Scientist: How does the starting antibody Fv sit on its target, a DUF86 domain-containing protein from Hyphomicrobiales?

Target: MTDRTYWRLMDMKNAILEIRKLLIDKTPEAVATDMATRAAFERFLEILSEASRHIPENWKSEHQDIPWRQVADLGNFIRHVYHRIDLDVLWAIYTDDLDPLERVVDFLLHRAKPDV

Starting design: VH: EVQLLESGGGLVQPGGSLRLSCAASGFTVSKYSMSWVRQAPGKGLEWVSSIQRHGGTTYYADSVKGRFTISRDNSKNTLYLQMNSLRAEDTAVYYCARDRREMFGIYTPMDVWGQGTTVTVSS VL: QAVLTQPASLSASPGASASLTCTLRSGINVGDYTIYWYQQKPGSPPQYLLRYYSDSDKQQGSGVPSRFSGSKDASANAGILLISGLQSEDEADYYCMIQDGPDLVFGGGTKLTVL

Modelled complex:
């Protein structure tokens, strides 16, 4: 039986990879005026955020260098804030925060991988 | 220990120029968004300018656009504010501040402030 | 019309509570903004106190006593800084701030006097 935790970690990994693919060779200035690219970026962050809510708390507690509450809340802010979050804030997530998160996701994926 | 120390203030005539410096210690200035905030005598706080950590994107209050330039020198770990075409209303204490962004956070609290440097624009 | 309006002064007794308001102009809604609060004592730079978006999304600044807290009054379109158990060292100027796009916008400040 496929572990639901494994597939949620894969959702996180895939969202990270899609954000990198989307934003490669782009500047924050170009994305600020490209509503389609910005919307896709925000959508992948929402997917990442939602998937993180399903990771077991005891696994998260072993990796407190990741602010799991902030990750889980990010999607809610994107969906519910009346005006858009400043792109420069979201861009810093792309440039600085995805790598540390991905390393933890990769570690947890190895741990969650089903026995063959 | 994280610290910010401003310098370069002084007395200048209207139309003159000054360059303020903000030396950072205990952290790398290029890894944070940084801001200048000023306070005229007996008045409140007024945001002046910010520089983002990535791409070097800069923002300015309308009152200073075209006259002030924010920049940083990573080799000296120092933030600058070049002030040109100074006016009497630019008279203030100028603070630099670090915008401490939390990982995955959307918030920019200014959690570290310098002691300020005084600029007086008077004929 | 100022974006953020704060009363110029407020007085309260030691041990009492003070409620400092930060009112947003018409056309914007306090529910959409994080309200940042700063304390400034005479001759000193401002110090970050806390931010408040909601009860589930708030942050106390480092070393800031828990007697400082934030809230919102949606009917008044205002952020609120509550200081309970007032002490003489709480006498200071208090500023609210919001981020409005790329701009940081401060209120005019409230001078709190502890008598």
């Amino acid at each position: 039986m496929t572990d639901r935790t494994y597939w949620r970690l894969m959702d996180m990994k895939n969202a990270i990879l899609e954000i990198r693919k989307l934003l490669i060779d782009k500047t924050p200035e170009a994305v600020a005026t490209d509503m389609a690219t910005r919307a896709a970026f925000e959508r992948f962050l929402e997917i990442l955020s939602e998937a993180s809510r399903h990771i077991p708390e005891n696994w998260k507690s072993e990796h407190q260098d990741i602010p799991w509450r902030q990750v889980a809340d990010l999607g809610n802010f994107i969906r519910h804030v009346y005006h858009r979050i400043d792109l420069d804030v979201l861009w810093a997530i792309y440039t600085d925060d995805l790598d540390p998160l991905e390393r933890v996701v990769d570690f947890l994926l190895h741990r969650a991988k089903p026995d063959v | 220990e994280v610290q910010l120390l401003e310098s370069g203030g002084g007395l200048v005539q209207p139309g003159g120029s000054l360059r303020l410096s903000c030396a950072a210690s205990g952290f790398t200035v290029s890894k944070y968004s940084m801001s200048w905030v000023r306070q005229a005598p007996g008045k409140g706080l007024e945001w002046v300018s910010s520089i983002q950590r990535h791409g070097g994107t800069t923002y300015y209050a309308d009152s200073v656009k075209g006259r002030f330039t924010i920049s940083r020198d990573n080799s000296k770990n120092t933030l600058y504010l070049q002030m040109n075409s100074l006016r009497a209303e630019d008279t203030a204490v100028y603070y630099c501040a670090r915008d401490r962004r939390e990982m995955f956070g959307i918030y920019t609290p200014m959690d570290v402030w310098g002691q300020g440097t005084t600029v007086t624009v008077s004929s | 019309q100022a974006v953020l309006t704060q009363p110029a002064s407020l007085s309260a007794s030691p041990g009492a509570s003070a409620s400092l308001t930060c009112t947003l102009r018409s056309g914007i809604n306090v529910g959409d903004y994080t309200i940042y609060w700063y304390q400034q004592k005479p001759g000193s730079p401002p110090q970050y106190l806390l931010r408040y978006y909601s009860d589930s999304d708030k942050q106390q600044g480092s070393g800031v006593p828990s007697r400082f807290s934030g809230s919102k009054d949606a009917s008044a379109n205002a952020g609120i800084l509550l200081i309970s158990g007032l002490q003489s060292e709480d006498e200071a100027d208090y500023y609210c701030m919001i981020q409005d796009g790329p701009d940081l916008v401060f209120g005019g400040g409230t001078k709190l006097t502890v008598l």

Colleague: Every structure and binding effect described here is predicted by computation, not measured. Numbering is sequential along each chain; H: and L: mark the heavy and light chains, and target residues have no prefix. In CDR-H3, H:Phe104 lies among Val71, Ile93, Leu98 and Leu101, while H:Arg101 pairs with Asp97. CDR-H2 meets the helix running from Asp88 to Asp96, and CDR-L2 rests against Phe77.

Scientist: What does L:p.Asp57Asn do in CDR-L2?

Colleague: It far outperforms the start in silico and becomes the working design. The aspartate lies against Phe77, whereas the asparagine only grazes Val81. Elsewhere, H:His54 gains a hydrogen bond to Asp88, and some heavy-chain packing is lost. These contacts hardly explain so large a gain, though removing a negative charge near Asp73 may help.

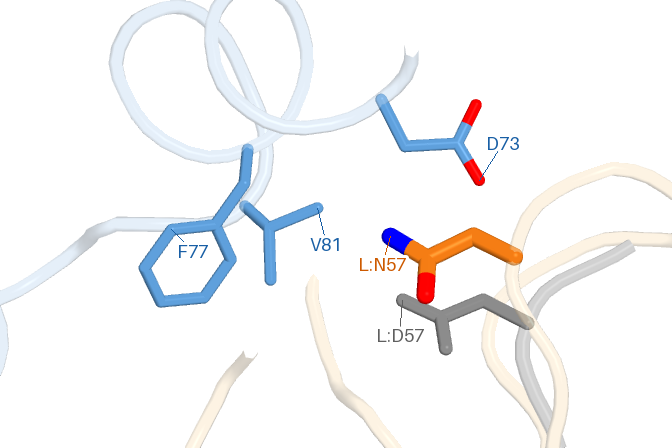
L:p.Asp57Asn with Asp73, Phe77 and Val81, showing the old side chain in gray, the new in orange and target residues in blue. In every panel, a dashed line is a polar contact in that particular model; only those that persist from model to model count as bonds in the text.

Scientist: And H:p.Glu102Leu, in CDR-H3?

Colleague: This mutant underperforms badly in silico. The glutamate hydrogen-bonds to Gln70, which a leucine side chain cannot do. That may be the cost, but the mutant has no reliable pose to inspect.

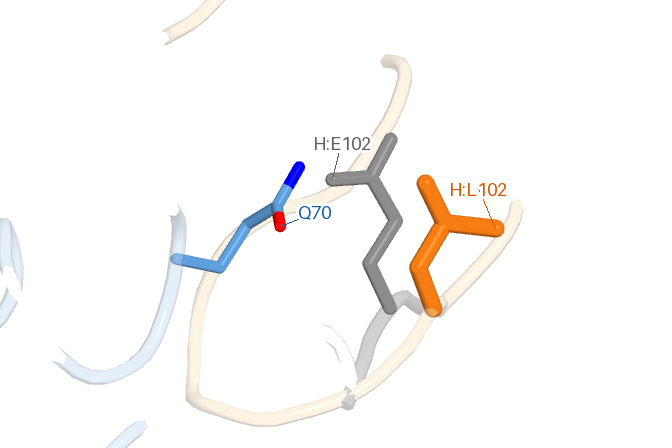
H:p.Glu102Leu beside target Gln70.

Scientist: What about H:p.Phe104Ser, in the same loop?

Colleague: It greatly underperforms in silico, and its placement is uncertain. The phenylalanine nestles against Pro67, Val71, Ile93 and Leu101, with a backbone hydrogen bond to Asp97. Small, polar serine probably leaves that greasy patch unfilled.

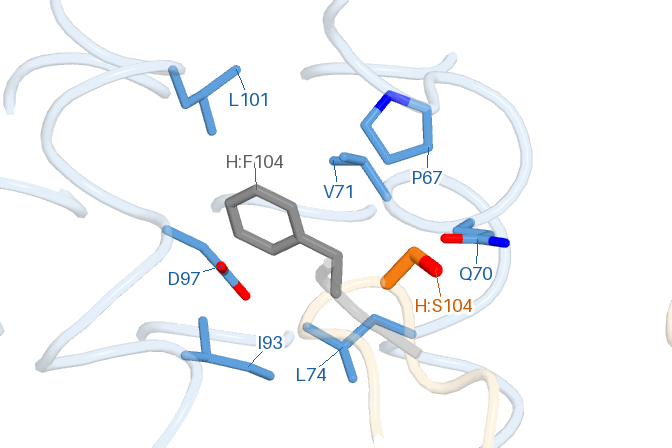
H:p.Phe104Ser laid onto the earlier pose, among target residues including Val71, Ile93 and Leu101.

Scientist: How does H:p.Gly55Leu fare together with L:p.Ile28Leu?

Colleague: The pair outperforms the working design in silico, and both mutations are kept. In CDR-H2, glycine offers only a backbone hydrogen bond to Glu29. Leucine makes one to Asp88 instead and lies against Pro28, Glu29, Leu87 and Asp88. In CDR-L1, L:Leu28 brushes His83, where isoleucine has no lasting contact. The added heavy-chain packing is a plausible benefit, but neither mutation is tested alone.

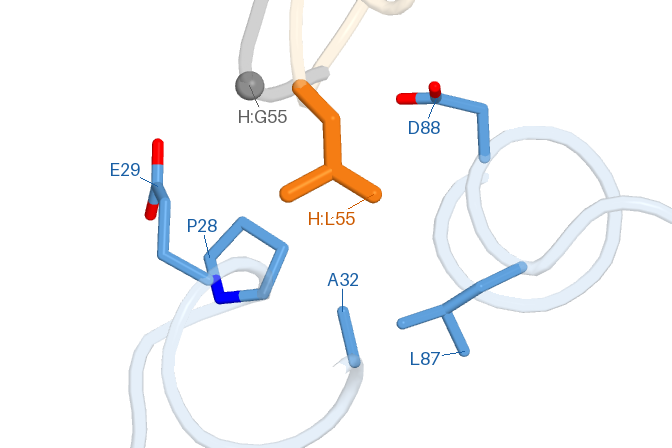
H:p.Gly55Leu with target Pro28, Glu29, Ala32, Leu87 and Asp88.

Scientist: What comes of H:p.Phe104Arg with L:p.Asp100Pro?

Colleague: In silico, that mutant underperforms by a wide margin, with no dependable pose. Arginine brings charge to the phenylalanine's hydrophobic site, and proline replaces a CDR-L3 aspartate that hydrogen-bonds to Hi​s83. Either could hurt, although the serine result also suggests that H:104 needs nonpolar bulk.

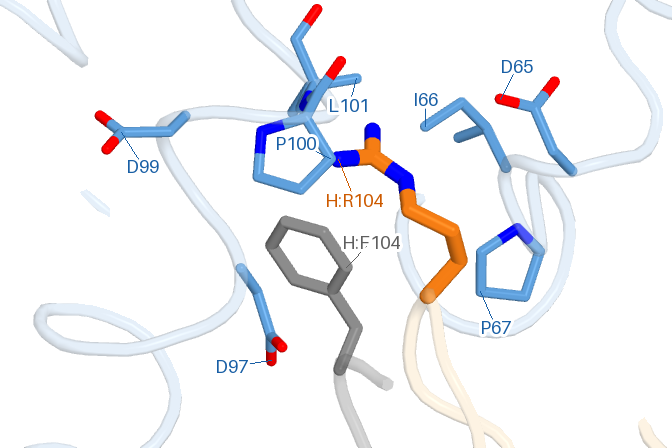
H:p.Phe104Arg laid onto the earlier pose, near target Pro67, Asp97 and Leu101.

Scientist: And H:p.Arg53Val with L:p.Tyr33Thr?

Colleague: They underperform heavily in silico. Valine touches Asp88 but cannot replace the arginine's salt bridge to Asp96. In CDR-L1, threonine loses the tyrosine's hydrogen bond to His83, and H:Tyr59 also lets go of Asp86. Losing polar contacts probably matters, but the blame cannot be divided.

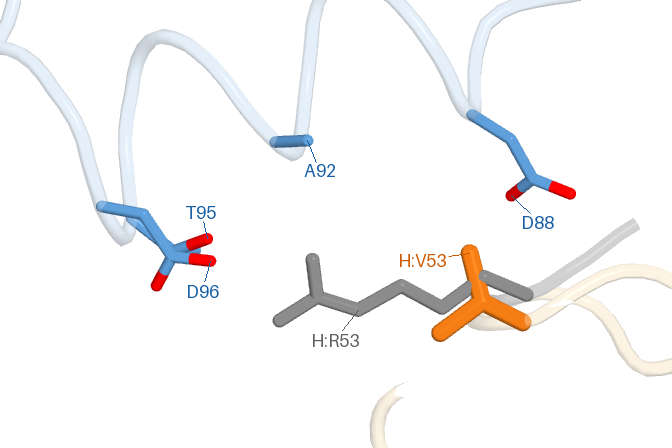
H:p.Arg53Val with target Asp88, Ala92, Thr95 and Asp96.

Scientist: What happens with H:p.His54Phe plus L:p.Tyr53Lys?

Colleague: This combination sharply underperforms in silico and cannot be placed with confidence. In the working design, the CDR-H2 histidine sits against Asp88, Trp91, Ala92 and Thr95, while the CDR-L2 tyrosine covers Asp73 and Phe77. Separate patches change at once, so the cause is ambiguous.

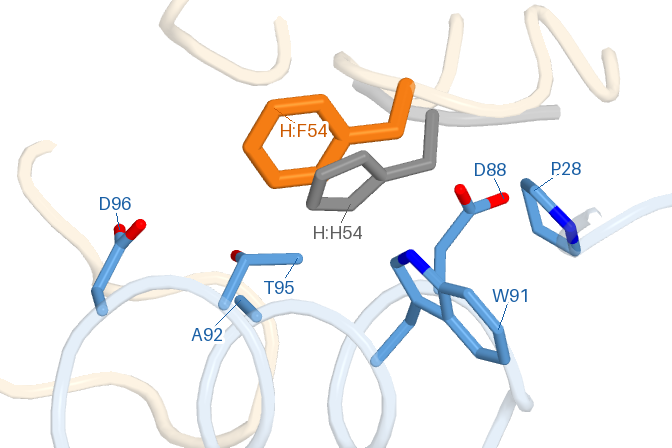
H:p.His54Phe laid onto the earlier pose, beside target Asp88, Trp91, Ala92 and Thr95.

Scientist: And H:p.His54Phe by itself?

Colleague: It too underperforms severely in silico, so this mutation is enough to do the damage. No trustworthy pose emerges. The histidine's hydrogen bond to Asp88 involves backbone, but its smaller, polar ring may fit beside that acidic residue in a way a phenyl ring cannot.

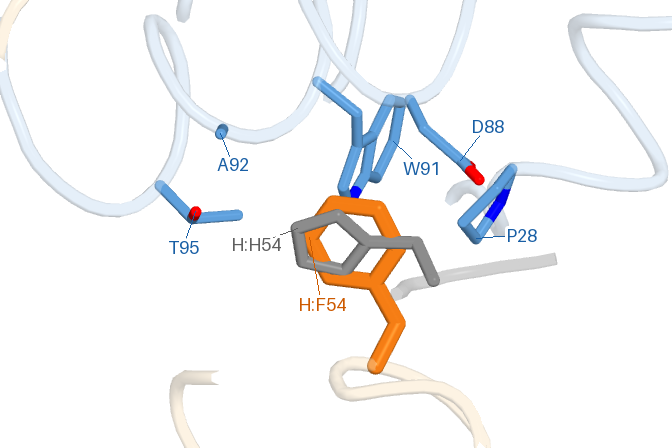
H:p.His54Phe with target Pro28, Asp88, Trp91, Ala92 and Thr95.

Scientist: How about H:p.Gln52His with L:p.Arg51Tyr?

Colleague: The mutant greatly underperforms the working design in silico. The CDR-H2 glutamine rests on Asp86 and Asp88, while the framework arginine just reaches Gln70. Both flexible side chains become rings, which might fit poorly, but without a credible pose the contacts cannot settle it.

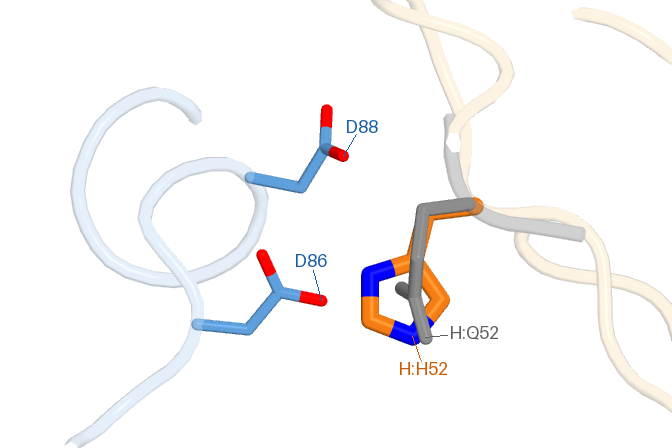
H:p.Gln52His laid onto the earlier pose, next to target Asp86 and Asp88.

Scientist: What does the reversion L:p.Asn57Asp do?

Colleague: It underperforms steeply in silico, so asparagine stays. In the current working design, the amide hydrogen-bonds to Gln70 and Asp73. Aspartate merely skims Arg69 and Gln70, while L:Tyr53 loses Asp73 and H:Ile106 loses Leu74. Both directions of this swap fit the idea that Asp73 prefers a neutral hydrogen-bond donor to another negative charge.

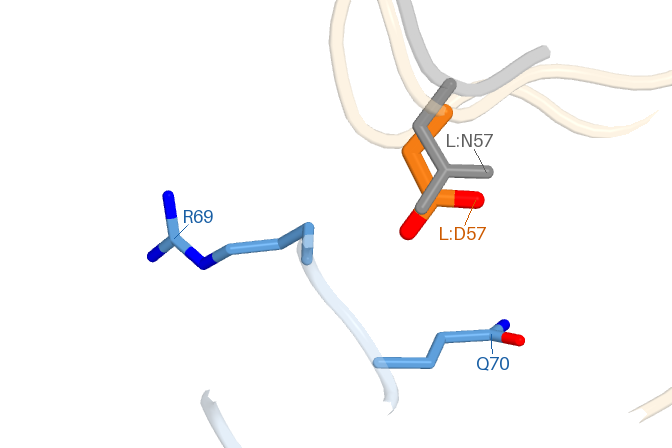
L:p.Asn57Asp near target Arg69 and Gln70, with the old binder laid onto the new pose.

Scientist: And H:p.Gln52Tyr with H:p.Thr57Asn, both in CDR-H2?

Colleague: Together they outperform in silico and join the working design. Tyrosine keeps the glutamine's contacts with Asp86 and Asp88 and extends to Val89. Asparagine hydrogen-bonds to Asp86, where threonine has no stable partner. Either or both could supply the gain, and a ring at H:52 is evidently tolerable here.

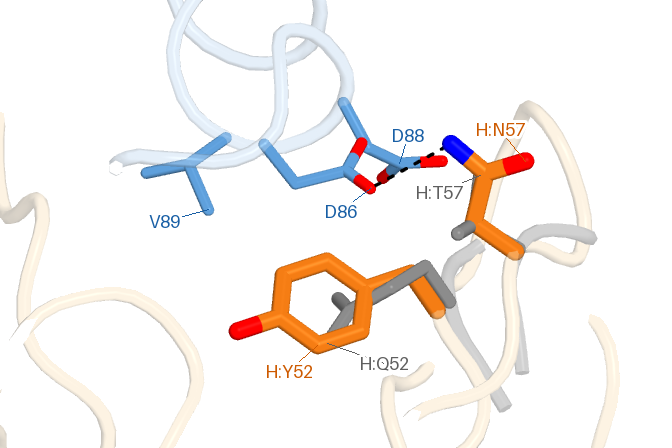
H:p.Gln52Tyr and H:p.Thr57Asn with target Asp86, Asp88 and Val89.

Scientist: What follows from H:p.Tyr32Phe with H:p.His54Phe?

Colleague: Against the new working design, this mutant underperforms markedly in silico. Neither residue at H:32, in CDR-H1, holds on to the target. H:Phe54 gives up the histidine's contacts with Asp88, Trp91 and Ala92, the pose moves, and H:Asn57 loses its bond to Asp86. That is consistent with the effect of H:p.His54Phe alone.

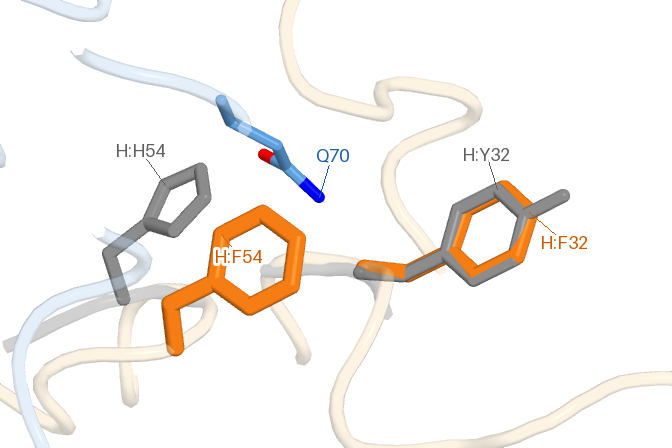
H:p.His54Phe and H:p.Tyr32Phe with target Gln70, the old binder laid onto the new pose.

Scientist: What if H:p.His54Phe comes with H:p.Met110Leu?

Colleague: Again it strongly underperforms in silico. The binder repositions, taking H:Phe54 from the histidine's site to Gln70, Val71, Leu74 and Ile93, while H:Tyr52 leaves Asp86, Asp88 and Val89. H:110, in CDR-H3, makes no persistent contact either way. The new hydrophobic packing apparently fails to repay what is lost.

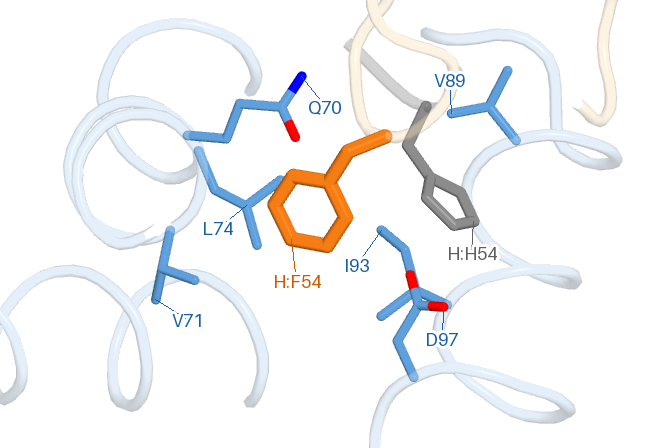
H:p.His54Phe near target Gln70, Val71, Leu74 and Ile93, with the old binder laid onto the new pose.

Scientist: And H:p.His54Phe with L:p.Thr34Asn?

Colleague: That pairing underperforms by a long way in silico. In an altered pose, H:Phe54 meets Pro67 and Asp97 instead of the patch around Trp91. The CDR-L1 asparagine loses the threonine's faint touch on Phe77, and H:Leu55, H:Tyr59 and H:Arg101 all shed packing. Phenylalanine again seems unable to hold the histidine's place.

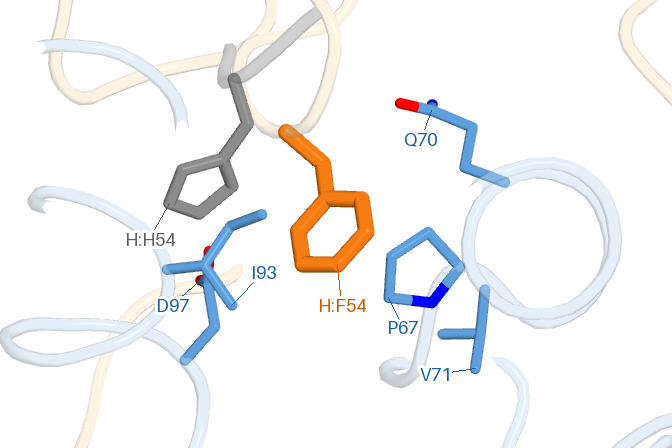
H:p.His54Phe near target Pro67 and Asp97, with the old binder laid onto the new pose.

Scientist: What does L:p.Asp100Asn do?

Colleague: In silico it underperforms drastically. In this working design, the aspartate forms a salt bridge and a backbone hydrogen bond with Arg84. Asparagine keeps no regular contact, and CDR-H2 loses contacts with Asp86, Asp88 and Val89. Since the side chains are similar in size, the missing charge is the likely cause.

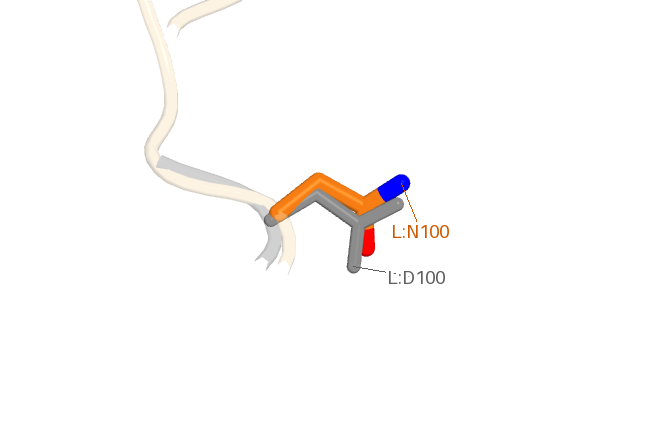
L:p.Asp100Asn with the old binder laid onto the new pose and no target residue near enough to draw.

Scientist: Which design comes out best overall?

Colleague: The one carrying H:p.Gln52Tyr, H:p.Gly55Leu, H:p.Thr57Asn, L:p.Ile28Leu and L:p.Asp57Asn. It far outperforms the start in silico, and its interface is predicted with confidence.

Final design: VH: EVQLLESGGGLVQPGGSLRLSCAASGFTVSKYSMSWVRQAPGKGLEWVSSIYRHLGNTYYADSVKGRFTISRDNSKNTLYLQMNSLRAEDTAVYYCARDRREMFGIYTPMDVWGQGTTVTVSS VL: QAVLTQPASLSASPGASASLTCTLRSGLNVGDYTIYWYQQKPGSPPQYLLRYYSDSNKQQGSGVPSRFSGSKDASANAGILLISGLQSEDEADYYCMIQDGPDLVFGGGTKLTVL

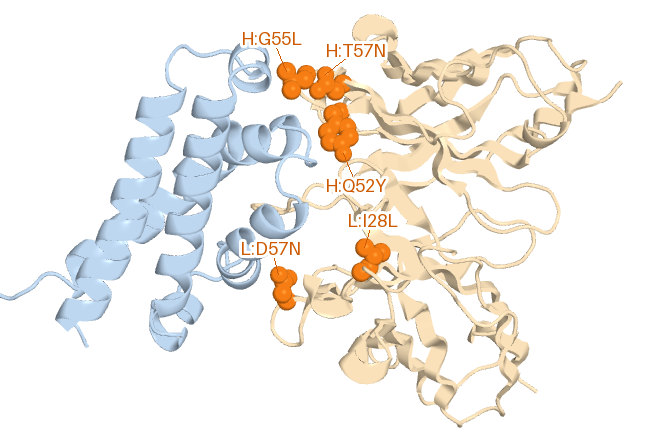
The final complex, with the target pale blue, the binder pale orange and side chains that differ from the start as orange spheres.

Scientist: So what does this target want from a binder?

Colleague: The predictions favor a large hydrophobic side chain at H:104, against Val71, Ile93, Leu98 and Leu101, with polar partners around it. H:Arg53 and H:Arg101 face the acidic Asp96 and Asp97 patch, and H:Glu102 bonds to Gln70. Around Asp86 and Asp88, they favor histidine at H:54, alongside packing from H:Tyr52 and H:Leu55 and a hydrogen bond from H:Asn57, though those three are supported only by paired mutations.

Charge preference is local: a neutral amide suits L:57 beside Asp73, while a carboxylate suits L:100 beside Arg84. The predictions argue against swapping those choices, and against phenylalanine at H:54, leucine at H:102, or a small polar or charged residue at H:104.